The target is superoxide dismutase from Bacillota.

Target sequence: MSNSYPFDLMVLPYDYSALQPSVSKTTLEFHHDKHHQTYVNNLNAALEGGSKEFRKKNLEELLSSLDKLPTEIATAVTNNGGGVFNHNFYFEALALEGSTVPTKKFEDAIVVAFGSFENFLAELKKAALAQFGSGWAWLAVDADAKLKIVRTLNQETPLKDGLKPLLTIDVWEHAYYLDYQNRRADYIDAYFKIVNWEVVSKRHAISMFSTFSNAVNLEEAQ

Starting minibinder sequence: RKIKAYSKELNLQGYVRLKPGATDERVERVMEMMRKELPFVDEIEEVDEDEEEDEDVPRVNVEV

Modelled complex:
């Protein structure tokens, strides 16, 4: 998968039928092969029309410095770059139902932050249900290494707010309407069964390394 | 001076590089902080600055 322009559609790390019954093969065919692919095509088109400087940036670099984009491509890169990032992030953290568990250390961090893993899932579900219109609910880490649940509208990402995302759930209707129609709550419950907790646990560990210099700085300042 | 951290469960390696001139005391203090702040790590050891990172194991690099 390309790290910069021209970006490619990610290859799913599982068979199109692998997430059933939580997410149907038909939903994955449209969600990945049509919706995700369209974001990739539109992102590449926006960058083709812009200067070569921006074609060398990876997706996170583009999305972390949106204010540096030329006006001519800023909206298209924001929307379609966000669409590519969000769907890569979402699909990467799915797995066959019951095939993964969180690490002990990630589970412990969740308990500290939310009281219990059950409370964490309840709070994430509440955020996903409360997202009015198209968007995403996220578990993310802030600069102080604190776990937070946030929501984003449309294809916005938490990267613009300096957050390090760990997990996201897509609540655009294209993610669930073929399988669940208006029953977003049922979709969210089913989504929890197919989260790849190994991927999420590793993302958390990487985020703790990334913030470790802050811990050293704080200790030495005291 | 460079400290390697490894998580067996996650198959994840991390490298913490100290700014030039780090004393033995600072290295030990940083290693103690790594044990406290990075509890998912199983192995922490100082390694040679020339030691190449295993490209087959995902890695994170930080300077302190």

Every structure and every verdict on binding here comes from computer prediction of the interface, and none has been measured.

The template, meaning the best design so far, is initially the starting binder. Its strand residue Ala5 rests against the target's Phe209. What does A5G do?

Prediction: The candidate scores level with the template and is not kept. Gly5 only grazes Phe209, suggesting that alanine's methyl group contributes little.

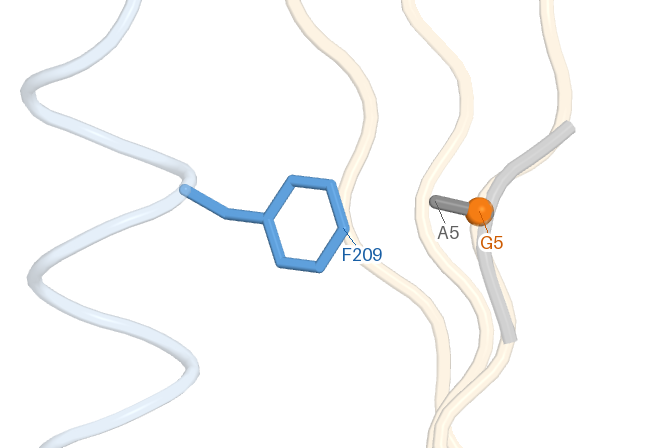
A5G beside the target's Phe209, with the old side chain gray, the new one orange and target residues blue. In every panel, a dashed line is a polar contact in that particular model; some don't hold up in repeat predictions, and the text doesn't count them.

What if the same alanine beside Phe209 becomes proline, in A5P?

Prediction: This candidate scores far below the template, and its placement on the target is uncertain. Proline lacks a backbone NH and restricts the chain, so it may disrupt the strand.

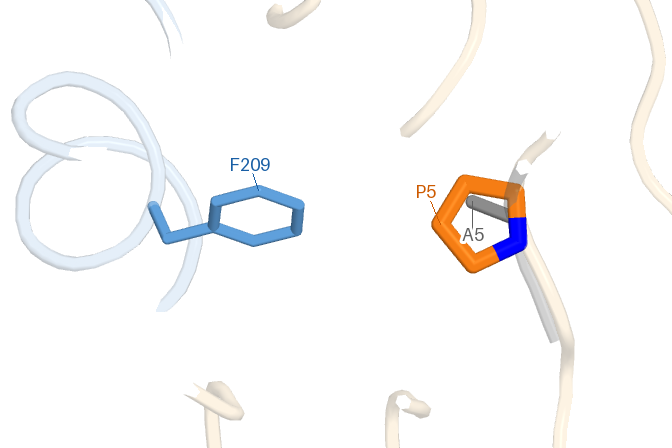
A5P with the target's Phe209.

The binder's loop residue Phe40 touches the target's Lys105, Ala205, Met208 and Phe209. How does F40L fare?

Prediction: The predicted effect is negative. Leu40 reaches only Ala205, and the binder's Leu10 loses its backbone hydrogen bond to the target's Lys202. Leucine is still hydrophobic, but probably too small to span the patch that the ring covers.

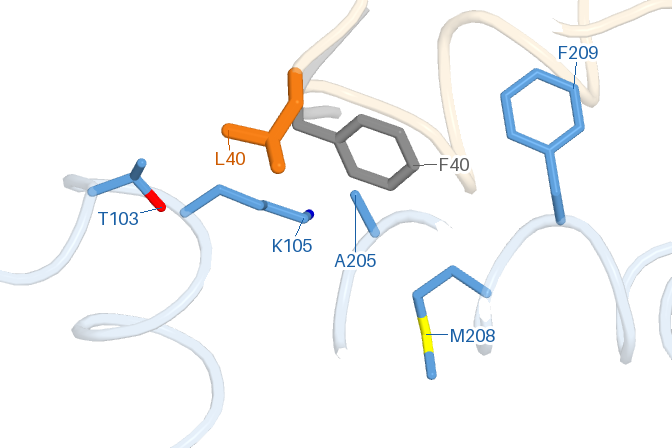
F40L with the target's Thr103, Lys105, Ala205, Met208 and Phe209.

Val64, at the binder's tail, lies against Phe212, Ser213 and Val216 on a target helix. What follows from V64Y?

Prediction: The score falls far below the template's. Tyr64 finds no lasting contact, and the binder's Met33 loses the target's Ala215 and Val216. The large ring apparently cannot sit where valine does.

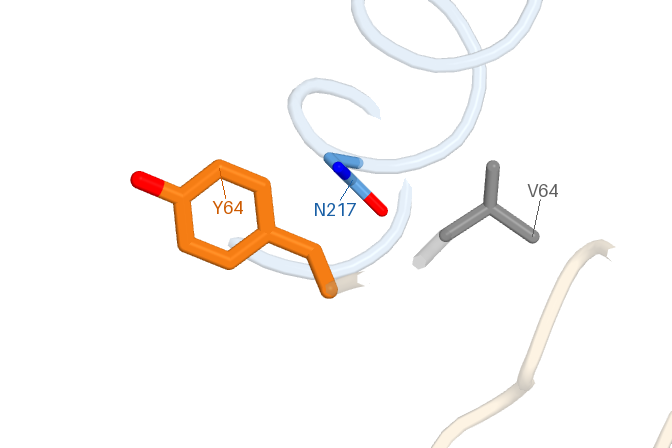
V64Y with the target's Asn217, the old binder superimposed on the new pose.

Gly14, in a binder strand, just brushes the target's Phe209. Does G14L make a difference?

Prediction: The predicted effect is neutral, so the template stays. Leu14 meets Phe209, but the binder's Ala5 loses that ring and its Leu12 loses the target's Ile206. The gains and losses seem to cancel.

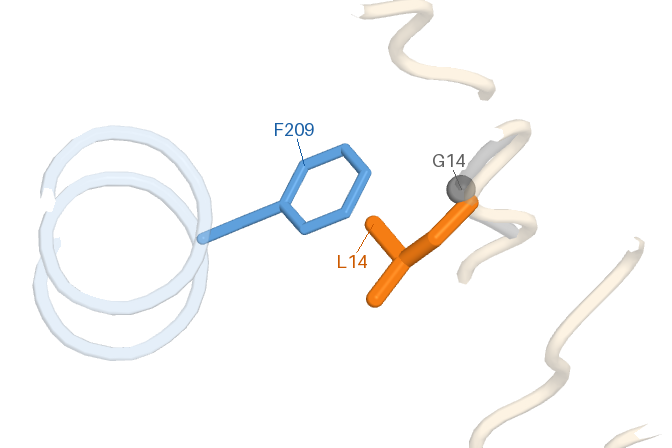
G14L with the target's Phe209.

The binder's loop residue Leu10 touches the target's Thr103, Ser201 and Lys202, and its backbone hydrogen-bonds to Lys202. What happens with L10R?

Prediction: It scores far below the template, with no reliable placement on the target. A positive charge may be unwelcome so near the target's lysines, though this is only an inference.

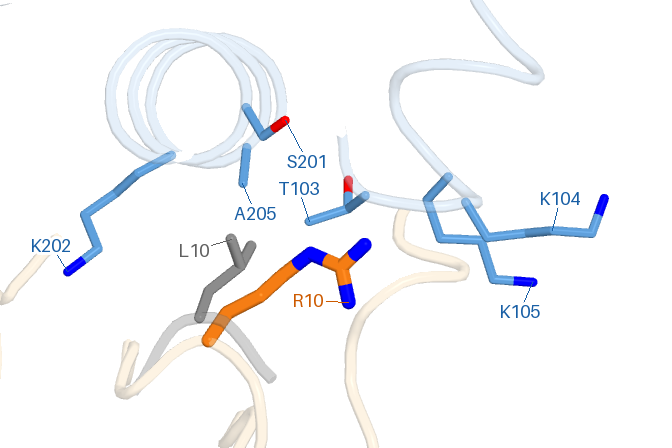
L10R laid onto the earlier design's pose, with the target's Thr103, Lys104, Lys105, Ser201, Lys202 and Ala205.

How does L10Y compare, replacing the same leucine against Thr103, Ser201 and Lys202?

Prediction: The candidate scores above the template and takes its place, carrying L10Y forward. Tyr10 retains leucine's contacts, reaches the target's Ala205 and hydrogen-bonds to Thr103. A broad ring with a polar tip likely suits this partly polar site.

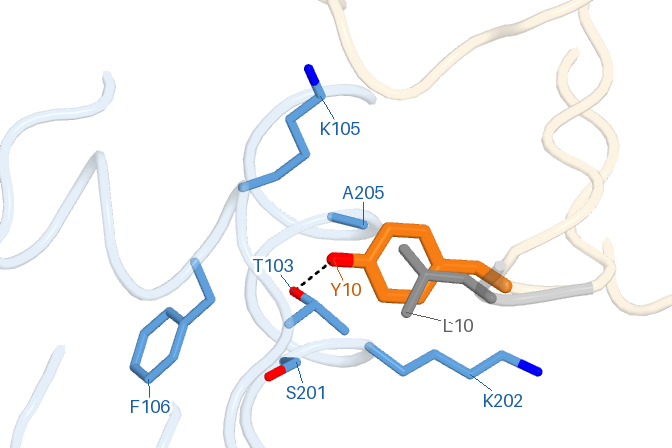
L10Y with the target's Thr103, Lys105, Phe106, Ser201, Lys202 and Ala205.

With Tyr10 in place, the binder's Ala5 still touches the target's Phe209. What does A5G do here?

Prediction: Again the score is about unchanged, and alanine stays. Gly5 makes no consistent contact, so this touch on Phe209 looks dispensable.

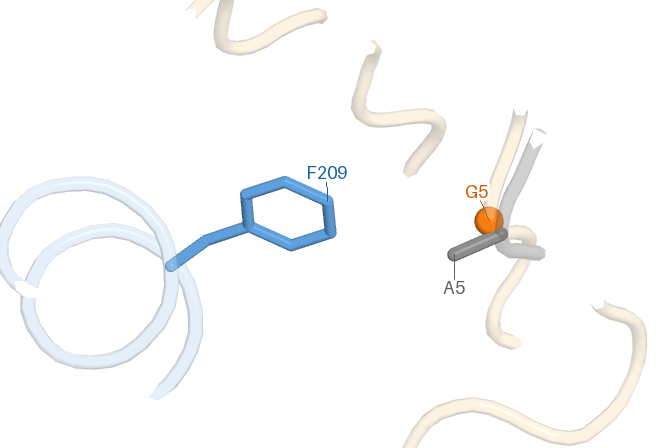
A5G with the target's Phe209.

Met33, on the binder's helix, lies across the target's Phe212, Ala215, Val216 and Glu219. What is the effect of M33K?

Prediction: The predicted effect is negative. Lys33 keeps Phe212 and forms a salt bridge with Glu219, but leaves Ala215 and Val216. In this template, the charge pair apparently does not repay the lost hydrophobic contact.

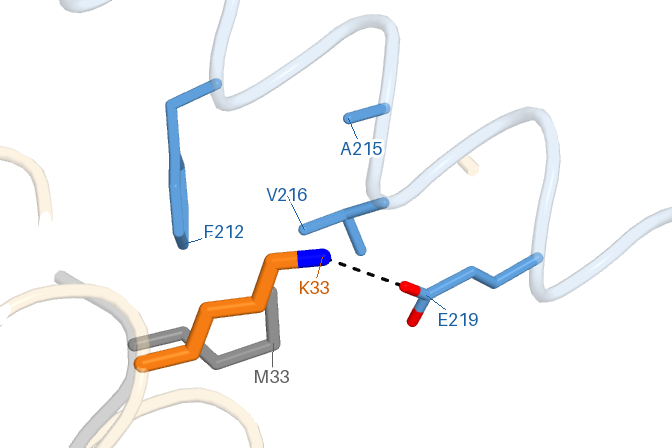
M33K with the target's Phe212, Ala215, Val216 and Glu219.

The binder's loop residue Glu9 leans on the target's Thr103. How does the shorter acid of E9D do?

Prediction: It scores below the template. Asp9 keeps the charge but has no stable contact with the target, which suggests that reach matters.

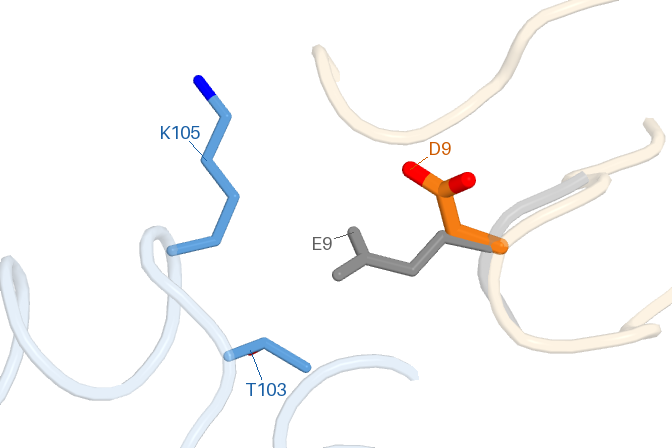
E9D with the target's Thr103 and Lys105.

And E9S, which swaps that glutamate beside Thr103 for a small, uncharged residue?

Prediction: Here too the predicted effect is negative. Ser9 also falls out of contact, so short length is the likely shared problem.

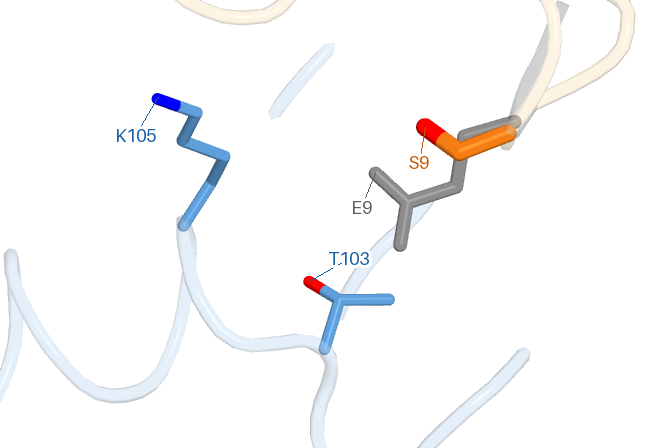
E9S with the target's Thr103 and Lys105.

What comes of A5L, which enlarges the binder's alanine against the target's Phe209?

Prediction: The candidate lands far below the template. Leu5 still touches Phe209, while the binder's Val64 loses the target's Phe212. These contacts hardly explain so large a drop, but with glycine tolerated, crowding is plausible.

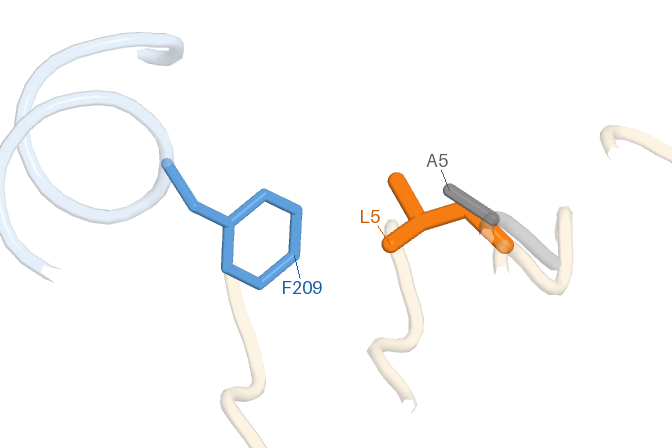
A5L with the target's Phe209.

V64G removes the binder's terminal side chain from the target's Phe212, Ser213 and Val216. How does it score?

Prediction: It comes in below the template. Gly64 has no persistent contact, and the binder's Met33 loses the target's Val216 and Glu219. Taken with the tyrosine result, this suggests that a compact hydrophobic group holds the tail in place.

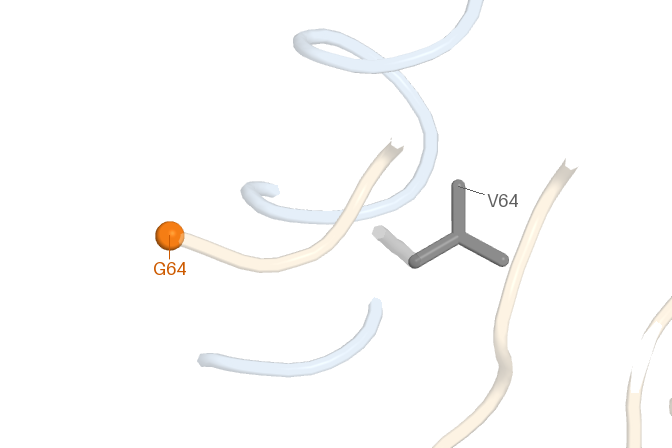
V64G, with the old binder superimposed on the new pose and no target residue near enough to draw.

The binder's Tyr10 touches the target's Thr103, Ser201, Lys202 and Ala205, hydrogen-bonding to Thr103 and, through its backbone, to Lys202. What does Y10Q bring?

Prediction: The predicted effect is strongly negative. Gln10 hydrogen-bonds to Thr103 and the backbone of Ser201, but loses Lys202 and no longer nestles against Thr103. Hydrogen bonds alone seem insufficient without the nonpolar bulk of leucine or tyrosine.

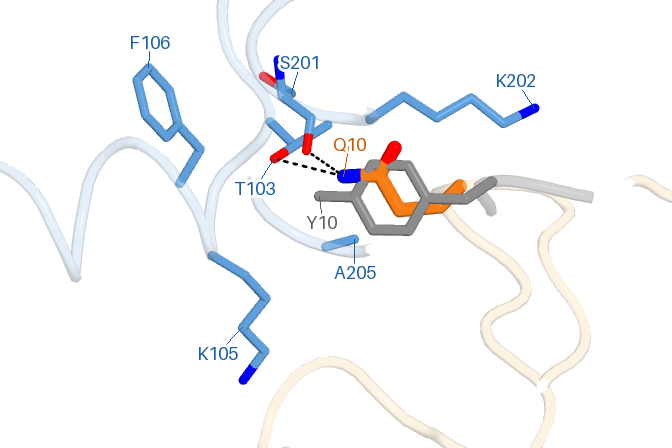
Y10Q with the target's Thr103, Lys105, Phe106, Ser201, Lys202 and Ala205.

Glu37, on the binder's helix, sits against the target's Phe212 and Ala215. Where does E37M rank?

Prediction: It scores above the template, so E37M joins L10Y in the new template. Met37 keeps those neighbors and adds the target's Thr211. The binder's Val62 and Glu63 engage the target's Ser213, although Val64 loses Phe212. A flexible nonpolar chain probably suits this hydrophobic face better than a carboxylate.

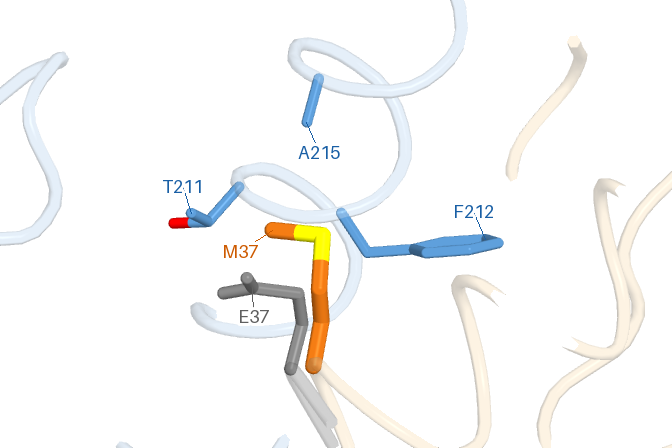
E37M with the target's Thr211, Phe212 and Ala215.

Alongside Met37, the binder's Met33 touches the target's Ala215, Val216 and Glu219. What does M33K do in this setting?

Prediction: The candidate scores about even with the template, and methionine stays. Lys33 now holds Ala215 and Val216, touches Phe212 and forms a salt bridge with Glu219, while the binder's Arg29 loses its own bridge to Glu219. The retained hydrophobic contact may explain why lysine costs less than before.

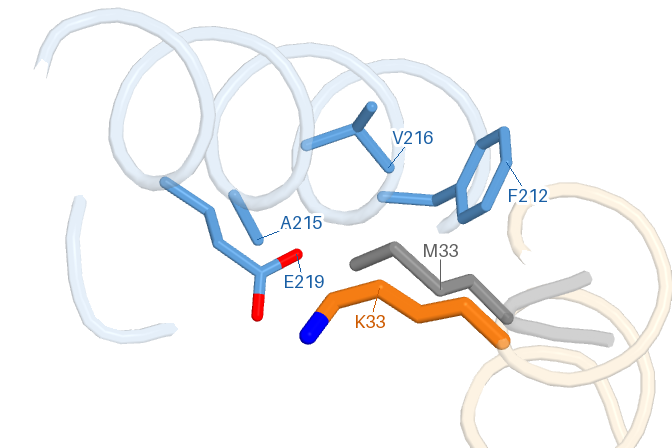
M33K with the target's Phe212, Ala215, Val216 and Glu219.

The best design overall carries L10Y+E37M. It scores far above the start, and its interface is predicted with confidence.

Final sequence: RKIKAYSKEYNLQGYVRLKPGATDERVERVMEMMRKMLPFVDEIEEVDEDEEEDEDVPRVNVEV

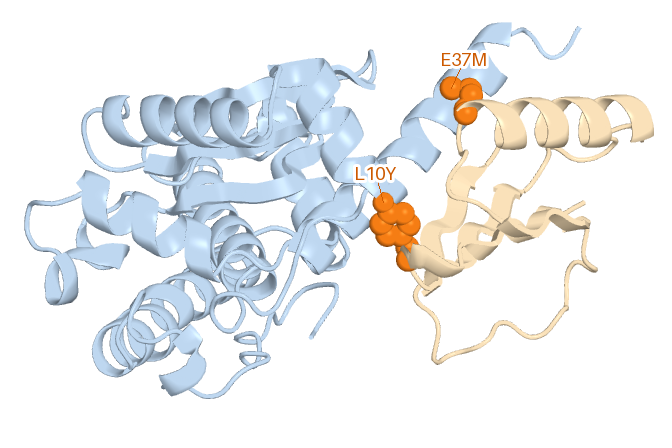
The final complex, with the target pale blue, the binder pale orange and the changed side chains as orange spheres.

The predictions favor a binder that covers the hydrophobic helical face running from the target's Ala205 to Val216, centered on Phe209 and Phe212. On the binder, that means an aromatic ring at position 40, methionine at 37 and a compact valine at 64. Methionine also suits position 33, where lysine at best breaks even. The binder's Leu12, Val16, Met34, Leu38, Val60 and Val62 complete this surface, though no candidate tests them.

Near the target's Thr103 and Lys202, the predictions favor tyrosine at binder position 10, which combines bulk with a hydrogen bond. They also favor the long glutamate at 9, which forms a salt bridge with the target's Lys105 in the final model.

They argue against proline or leucine at binder position 5, short side chains at 9, arginine or glutamine at 10, leucine at 40, and tyrosine or glycine at 64. Extra contacts or charge pairs bring little predicted benefit when they displace existing ones.